# A Nanobody on the Helices of FliJ

## The starting complex

The target is the flagellar protein FliJ from Lactobacillales, possibly a single domain of it: MDTEEELSKKLDALETDYRKEKQQIKETIEDVHQENRVFRSELESLADYVRYMAKSEEANEPEALQQAYRFLQEAQEEGQMVIKKTLNKLDDEQEEQRLSYQKKRMSYEEDMLLVRKERNS

The starting binder is a nanobody of 119 residues: QVQLVESGGGLVQAGGSLRLSCAASGSISIINLMGWYRQAPGKQRELVAAILRSGYAMYADSVKGRFTISRDNAKNTVYLQMNSLKPGDTAVYYCNLVDLGGDGGKEYWGQGTQVTVSS

Predicted structure:
Amino acid sequence: MDTEEELSKKLDALETDYRKEKQQIKETIEDVHQENRVFRSELESLADYVRYMAKSEEANEPEALQQAYRFLQEAQEEGQMVIKKTLNKLDDEQEEQRLSYQKKRMSYEEDMLLVRKERNS
Amino acid sequence: QVQLVESGGGLVQAGGSLRLSCAASGSISIINLMGWYRQAPGKQRELVAAILRSGYAMYADSVKGRFTISRDNAKNTVYLQMNSLKPGDTAVYYCNLVDLGGDGGKEYWGQGTQVTVSS
């Protein structure tokens, strides 16, 4: 059975670890959003380039233009699926961490109460 | 000014593999599209594969499942892994970079590298 001092250190470490892990997931979610914004900007720039090529004399290949438009459509759809799946997974991880933290914190607090009662008995 | 240097071409038997590399040097915007085109004798240049800085890639239907494009953003280098090569893949392969920064974009081409697939 841990001493009161050992349990207090465990509670402090649990709190510190949870705050660090929570911040890391939050930063990862922010990074995912930023990468998605960059990706969308890339697709907009490519779409502008393709429209420019379609208006120029150099764009005399209908199949190449169709491939470029297909690429843009596929990239938008696939990117939306990947970002949605990634964010959902990160949200699930964040909730799992929160629940695990709450369970461990309650367990240590119960042990602390038992140690204090044992001292007073 | 952007310079593109291709390498990795050569002669290979049908069913074999080659890996092409293209290193870009010079002032290149963060947002750019790199890719590979090929031109066989008597034919028009065609897109083989292209890849965004994000890693999203596109392939011509004729090479899907056999070719893989990838890039190393730190080196501004694009690679084309060509597997299960067929005589119909014989062509000069050109590296391409479209700098999507600024207005209208700027397009750069390499000098090309010969790929010959013998039966």

Every structure here, and every rise, fall or tie in binding, is computed rather than measured. Residues are numbered sequentially along each chain, not by an antibody scheme.

The nanobody sits against a helical surface. In its CDR2 loop, Ser54 and the backbone of Arg53 hydrogen-bond to target Glu42, while Leu52 rests on target Phe39 and Glu42. Binder Tyr56 lies against target Phe39, Phe71, Ala75 and Glu78 and hydrogen-bonds to the backbone of target Glu74 and Ala75. Binder Met58 meets target Gln67 and Phe71.

From CDR1, Ile31 touches target Glu42. In CDR3, Val98 leans on target Tyr49, and Leu100 on target Ser45, Leu46 and Tyr49. Each variant is built on the running best, initially this design, and compared with it.

## Positions along CDR2 and CDR3

Given Ala57Thr in CDR2, the variant is expected to roughly equal the running best in binding the target. The alanine only grazes target Phe71, and the threonine makes no lasting contact. The position seems to contribute little either way, and alanine stays.

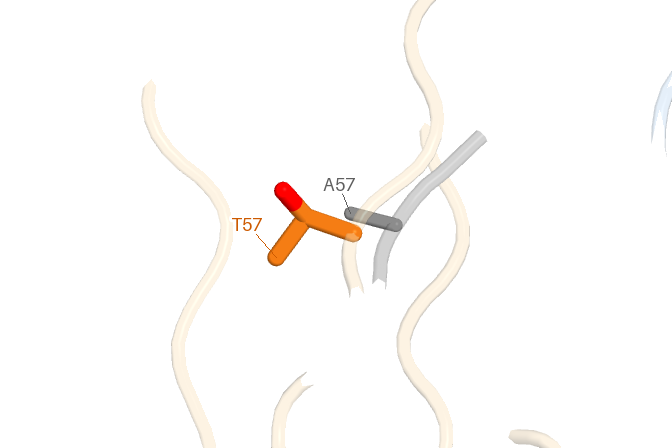
Ala57Thr, with no target residue near enough to draw; close-ups show the old side chain in gray, the new in orange and target residues in blue. Each close-up shows one of several predicted models, with close polar atoms joined by dashes; the discussion ignores those that don't recur across predictions.

Probably, Leu100Phe leaves the binder holding the target less tightly. The CDR3 leucine fits against target Ser45, Leu46 and Tyr49, whereas the phenylalanine variant cannot be placed with confidence. A broad, rigid ring may suit this spot less well than a branched aliphatic chain. Leucine is retained.

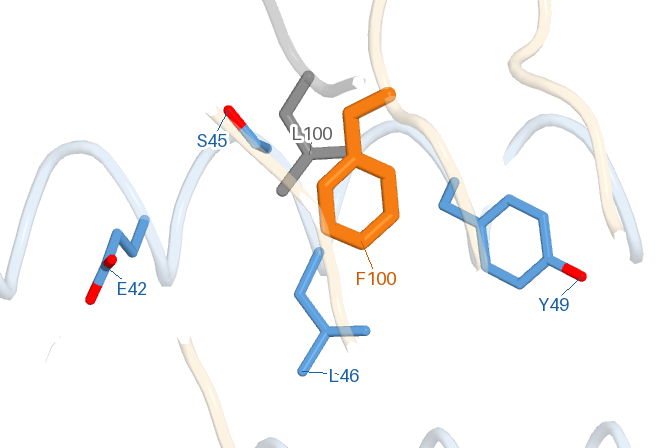
Leu100Phe beside target Glu42, Ser45, Leu46 and Tyr49.

Gly101Ser in CDR3 is a predicted gain for binding. Neither residue touches the target steadily. Elsewhere, binder Glu107 settles against target Tyr49, and binder Ile31 loses its contact with target Glu42. Serine permits fewer backbone conformations than glycine, so it may act indirectly by shaping the loop. This variant becomes the running best.

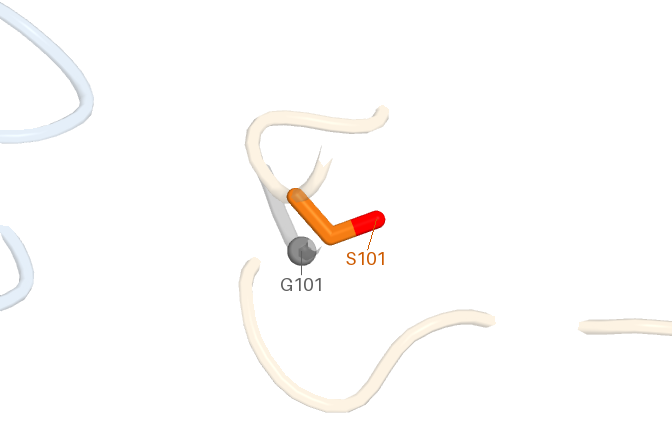
Gly101Ser, with no target residue close enough to be shown.

## CDR2 and the surface around target Phe39

Given Leu52Ile, Tyr56Asn and Met58Asn, the variant is expected to fall far short of the running best. In that design, Leu52 meets target Glu42, Met58 meets target Phe71, and Tyr56 covers target Phe39, Ala75 and Glu78, hydrogen-bonding to the last. No reliable pose emerges after the change. Small polar asparagines plausibly cover this largely nonpolar patch poorly, though no mutation is isolated. All three are dropped.

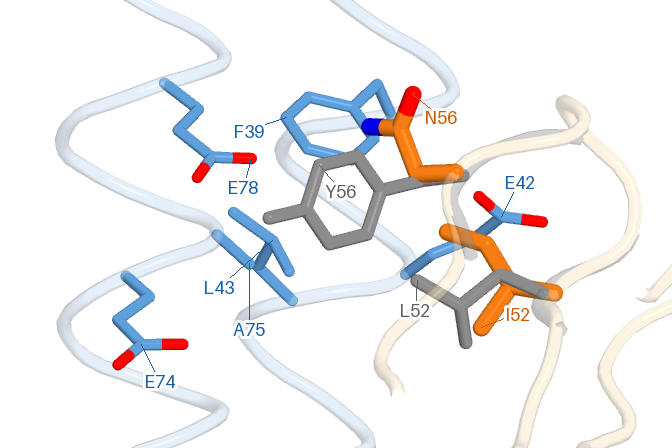
Tyr56Asn and Leu52Ile, laid onto the earlier pose, with target Phe39, Glu42, Leu43, Glu74, Ala75 and Glu78.

Probably, Leu52Phe loosens the binder's hold. Where leucine touches target Glu42, the ring also reaches target Phe39, Leu43 and Leu46. Binder Leu33 gains contact with target Leu46, and binder Lys64 is no longer near the like charge of target Arg70. These changes look favorable and do not explain the result: more contact need not mean a better fit. Leucine stays.

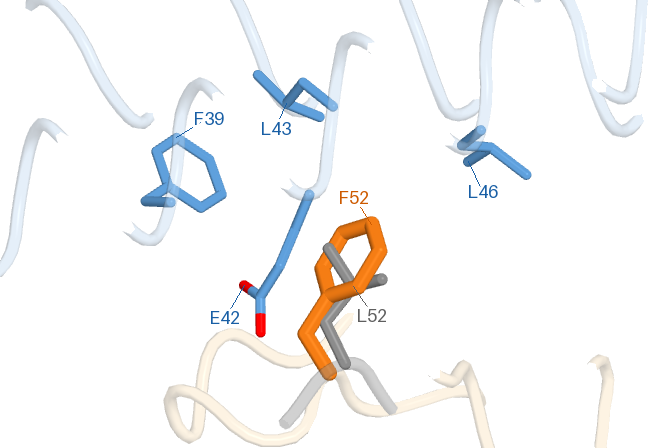
Leu52Phe among target Phe39, Glu42, Leu43 and Leu46.

Leu52His, Met58Leu and Gly105Tyr together are a large predicted loss for binding. The original residues respectively meet target Glu42, rest on target Phe71 and brush target Tyr49. The variant has no dependable placement. A polar ring at 52, a shorter reach at 58 or added bulk in CDR3 could each contribute, and none is kept.

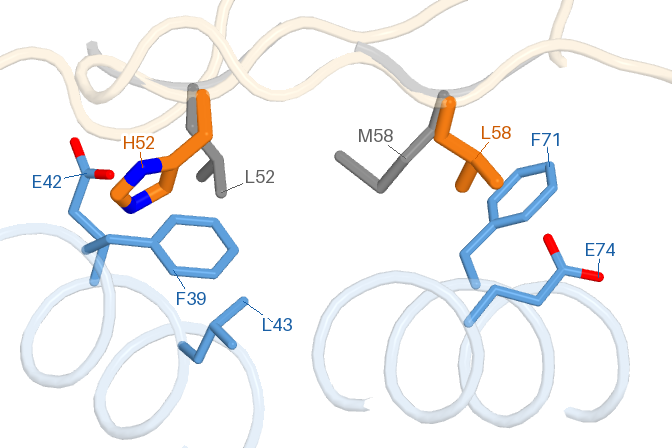
Leu52His and Met58Leu, laid onto the earlier pose, near target Phe39, Glu42, Leu43, Phe71 and Glu74.

## Target Tyr49 and the aromatic patch

Given Tyr56Ile, Val98Leu and Leu100Ile, the variant is expected to bind about as well as the running best, but in a shifted pose. Of the tyrosine's partners, Ile56 keeps only target Phe39. Residue 98 moves from target Tyr49 to Leu65, while Ile100 still meets target Leu46 and Tyr49.

Binder Arg53 and Ser54 lose their hydrogen bonds to target Glu42. Binder Ile31 and Leu33 gain target Leu46, and Leu33 also reaches target Leu72. New nonpolar contact appears to offset the lost polar bonds, and the running best stands.

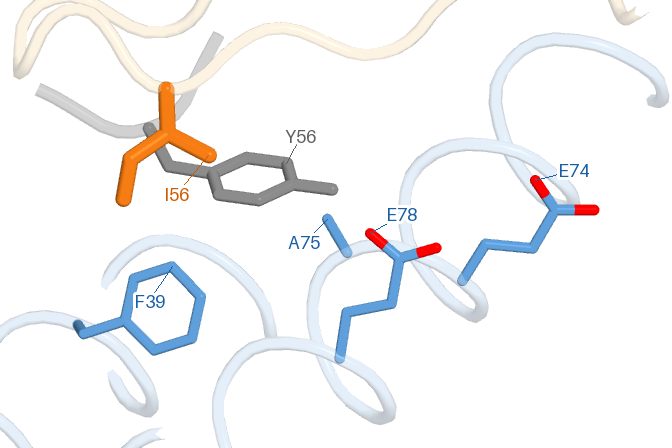
Tyr56Ile with target Phe39, Glu74, Ala75 and Glu78.

Probably, Tyr59Ile, Gly104Leu and Gly105Met leave the binder gripping far less tightly. Binder Tyr59 only skims target Phe71, both glycines skim target Tyr49, and Gly104 also skims target Tyr52. The variant's position is uncertain. Two bulky side chains may crowd the CDR3 loop, although the change at 59 could share the blame. The set is discarded.

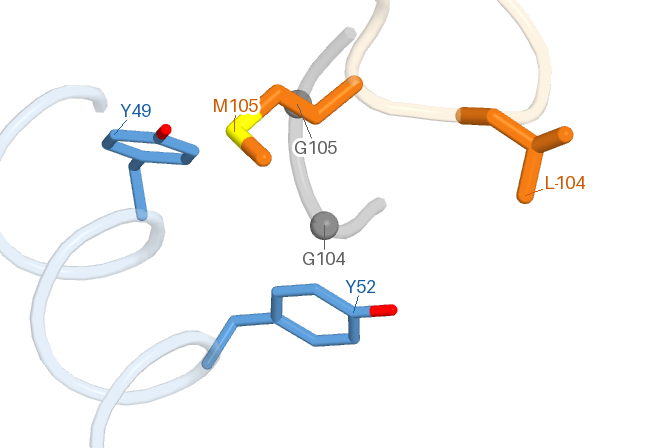
Gly105Met and Gly104Leu, laid onto the earlier pose, beside target Tyr49 and Tyr52.

Tyr56Phe, Leu100Ile and Glu107Asp amount to a large loss in modelled binding, and no convincing pose is found. Phenylalanine lacks the hydroxyl with which Tyr56 can bond to target Glu78, and aspartate shortens the side chain that bonds to target Tyr49. Ile100, replacing leucine against target Leu46 and Tyr49, was accommodated earlier in different company. Conservative changes may thus add up, and none is carried forward.

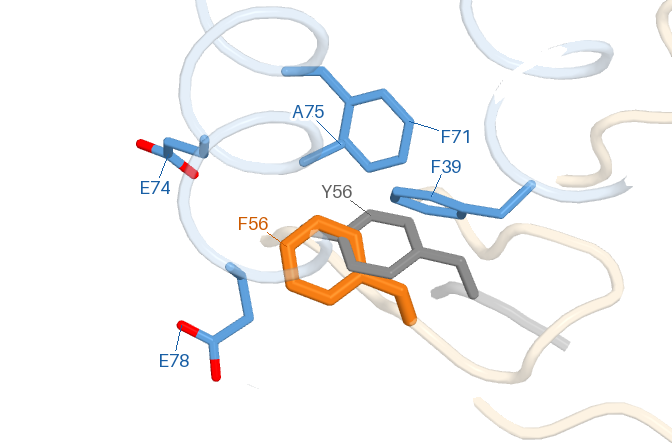
Tyr56Phe with target Phe39, Phe71, Glu74, Ala75 and Glu78.

Given Ile31Pro, Asn32His and Val98His, the variant is expected to trail the running best by a wide margin. Beforehand, binder Ile31 grazes target Ser45, Asn32 has no steady partner, and Val98 lies against target Tyr49. Afterward, the complex cannot be modelled with confidence. Proline may distort CDR1, or histidine may fit poorly beside the tyrosine. The mutations are set aside.

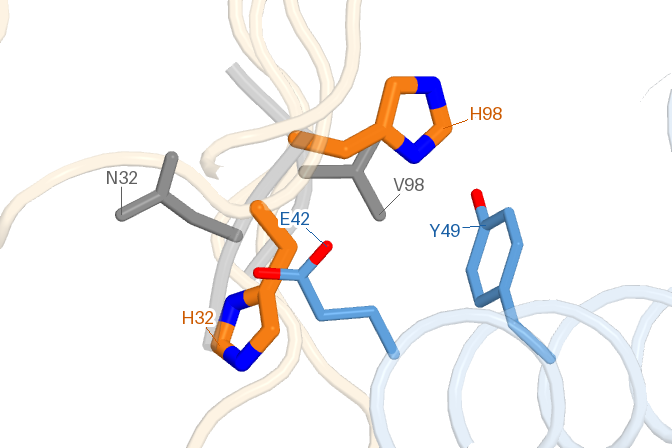
Val98His and Asn32His near target Glu42 and Tyr49.

## Around target Phe71 and Leu46

Probably, Tyr59Met weakens binding. The tyrosine's faint contact with target Phe71 disappears, and binder Lys64 again ceases to lie near target Arg70. So small a change in contacts hardly accounts for the outcome; the ring may instead help support the nanobody's own structure. Tyrosine stays.

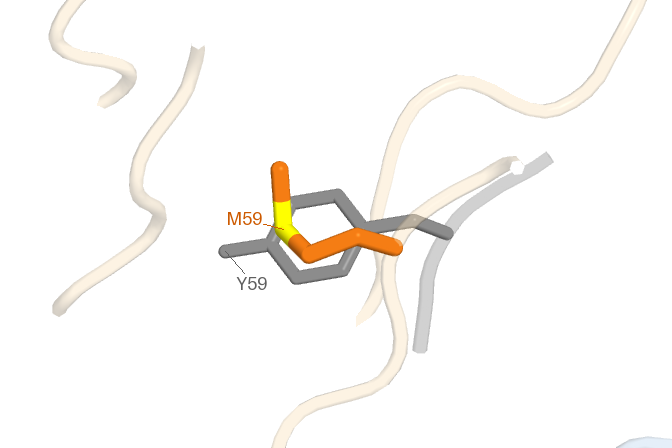
Tyr59Met, with no target residue within drawing range.

Leu100Pro is a large predicted loss for binding. Leucine covers target Leu46 and Tyr49, while the proline variant finds no trustworthy pose. Proline has less reach and constrains the backbone. Together with the phenylalanine result, this suggests that shape matters here as well as hydrophobicity. Leucine remains.

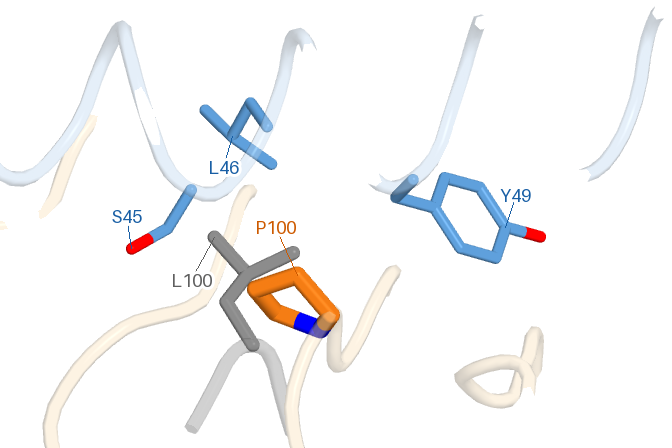
Leu100Pro beside target Ser45, Leu46 and Tyr49.

Given Ile31Leu, Met58Phe and Gly102Thr, the variant is expected to surpass the running best. Leu31 lies against target Glu42 and Ser45, where isoleucine only brushed the serine. Phe58 keeps methionine's contact with target Phe71 and adds target Leu46 and Ala75, a nonpolar cluster well suited to an aromatic ring. Residue 102 makes no steady contact before or after.

The fuller packing may outweigh a lost salt bridge between binder Asp61 and target Arg70, although credit cannot be divided among the mutations. All three enter the running best.

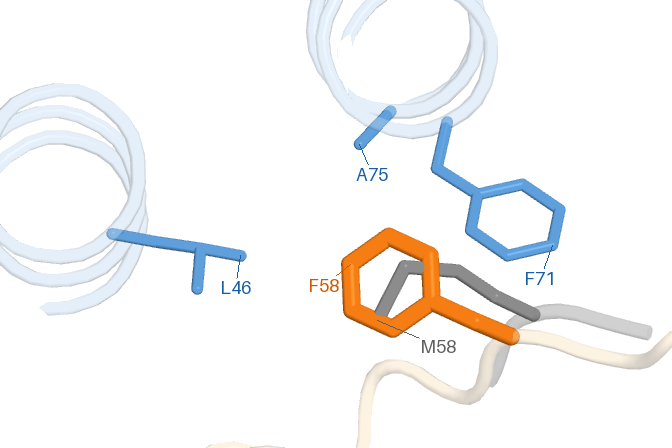
Met58Phe with target Leu46, Phe71 and Ala75.

## CDR3 beside target Tyr49 and Tyr52

Probably, Ile30Ser, Leu33Met and Gly104Pro leave the binder holding the target more tightly. Residue 30 has no steady partner in either form. The long, flexible Met33 settles on target Leu46, which leucine scarcely reached. Pro104 rests on target Tyr52, where glycine only skimmed this ring and target Tyr49. Proline often pairs well with aromatic faces and may also stiffen the loop, but its share is not isolated. The trio joins the running best.

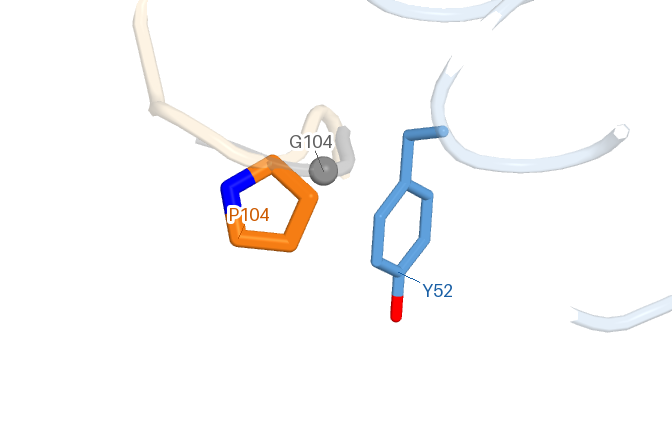
Gly104Pro beside target Tyr52.

Glu107Ser is a computed loss for binding. Glutamate both lies against target Tyr49 and hydrogen-bonds to it, whereas the short serine hardly reaches it. Binder Phe58 also loses target Leu46 and Ala75, and framework Leu47 loses target Phe71.

New contacts evidently do not compensate: binder Met33 meets target Phe71, binder Arg45 forms a salt bridge with target Glu61, and the Leu47 backbone bonds to target Gln67. Glutamate, which may help set how the whole nanobody sits, is retained.

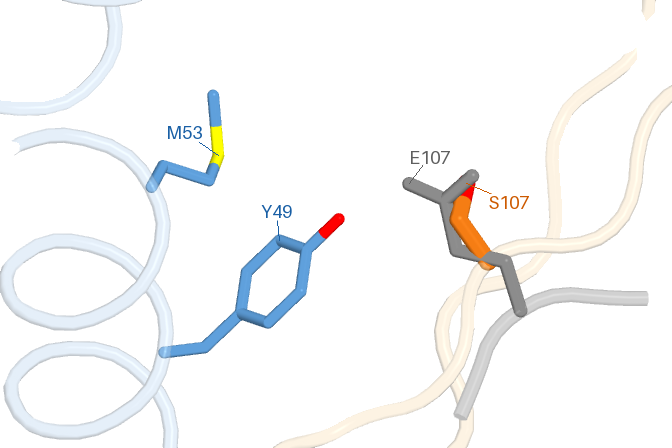
Glu107Ser near target Tyr49 and Met53.

## CDR2 at target Glu42 and Glu78

Given Leu52Ile, Ser54Lys and Leu100Trp, the variant is expected to bind far more weakly than the running best. In that design, Leu52 meets target Phe39 and Glu42, Ser54 bonds to Glu42 through backbone and side chain, and Leu100 covers target Ser45, Leu46 and Tyr49. The variant has no credible pose. Lysine complements glutamate in charge but cannot copy serine's short bond, and tryptophan may be too bulky. None is adopted.

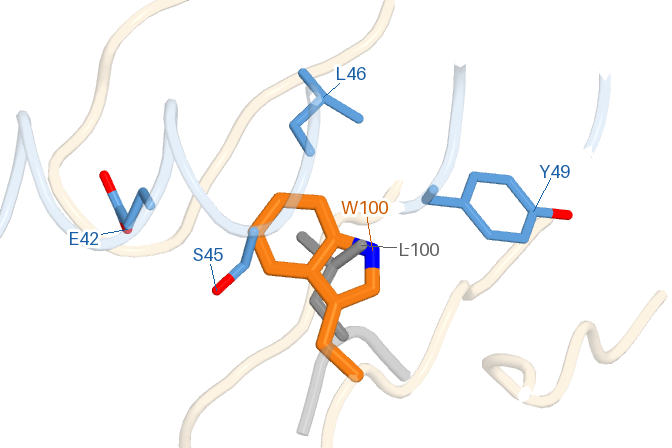
Leu100Trp, laid onto the earlier pose, with target Glu42, Ser45, Leu46 and Tyr49.

Probably, Leu52Met, Arg53Ser and Ser54Thr leave binding much weaker. All three original residues engage target Glu42, Leu52 through packing and the others through hydrogen bonds, and the variant cannot be reliably positioned. Threonine keeps a hydroxyl and serine keeps the backbone donor at 53, so the trouble may lie in the loop's precise shape. The original residues stay.

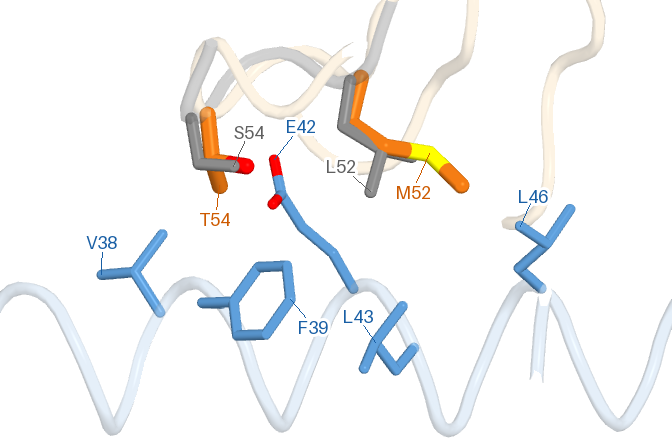
Leu52Met and Ser54Thr, laid onto the earlier pose, with target Val38, Phe39, Glu42, Leu43 and Leu46.

Tyr56Arg, Tyr59Trp and Gly105Leu are a large predicted loss for binding. Binder Tyr56 covers target Phe39 and Ala75 and bonds to target Glu78, while Tyr59 and Gly105 lightly touch target Phe71 and Tyr49 respectively. The model offers no firm placement for the variant. Arginine could pair with the glutamate but may serve its nonpolar neighbors poorly, and the two enlarged residues may also interfere. The running best is unchanged.

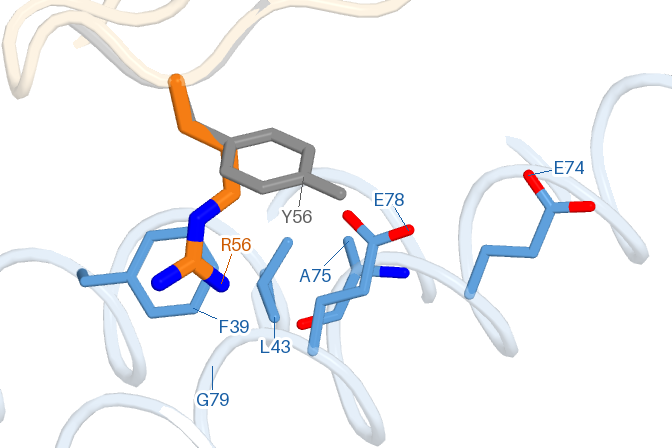
Tyr56Arg, laid onto the earlier pose, with target Phe39, Leu43, Glu74, Ala75, Glu78 and Gly79.

## The assembled interface

The best design overall carries Ile30Ser, Ile31Leu, Leu33Met, Met58Phe, Gly101Ser, Gly102Thr and Gly104Pro. It is predicted to bind far better than the start, with moderate confidence in the modelled interface.

Its sequence is: QVQLVESGGGLVQAGGSLRLSCAASGSISSLNMMGWYRQAPGKQRELVAAILRSGYAFYADSVKGRFTISRDNAKNTVYLQMNSLKPGDTAVYYCNLVDLSTDPGKEYWGQGTQVTVSS

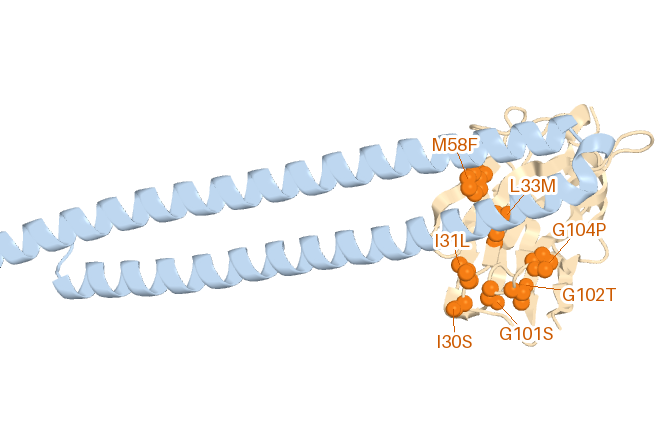
The final complex, with the target in pale blue, the binder in pale orange and side chains that differ from the start as orange spheres.

The predictions favor a binder that covers the target's nonpolar helical face and hydrogen-bonds to the polar groups around it. Target Glu42 takes bonds from the binder's Arg53 backbone and small Ser54, flanked by Leu31 and Leu52. Target Phe39, Ala75 and Glu78 suit binder Tyr56, which combines a ring with a hydroxyl. The patch formed by target Leu46, Phe71 and Ala75 favors hydrophobic cover from binder Phe58, assisted by Met33 and framework Leu47.

Target Tyr49 is best served by aliphatic side chains at binder positions 98 and 100 and a long hydrogen-bonding glutamate at 107, while target Tyr52 accepts binder Pro104. Serine at binder position 101 and tyrosine at 59 are favored despite little or no direct contact.

The predictions argue against phenylalanine at binder position 52 or 100, proline at 100, methionine at 59 and a short side chain at 107. More tentatively, since these changes come only in combinations, they discourage replacing binder Ser54, putting bulk in place of Gly105, or giving up the nonpolar surface at positions 56 and 58.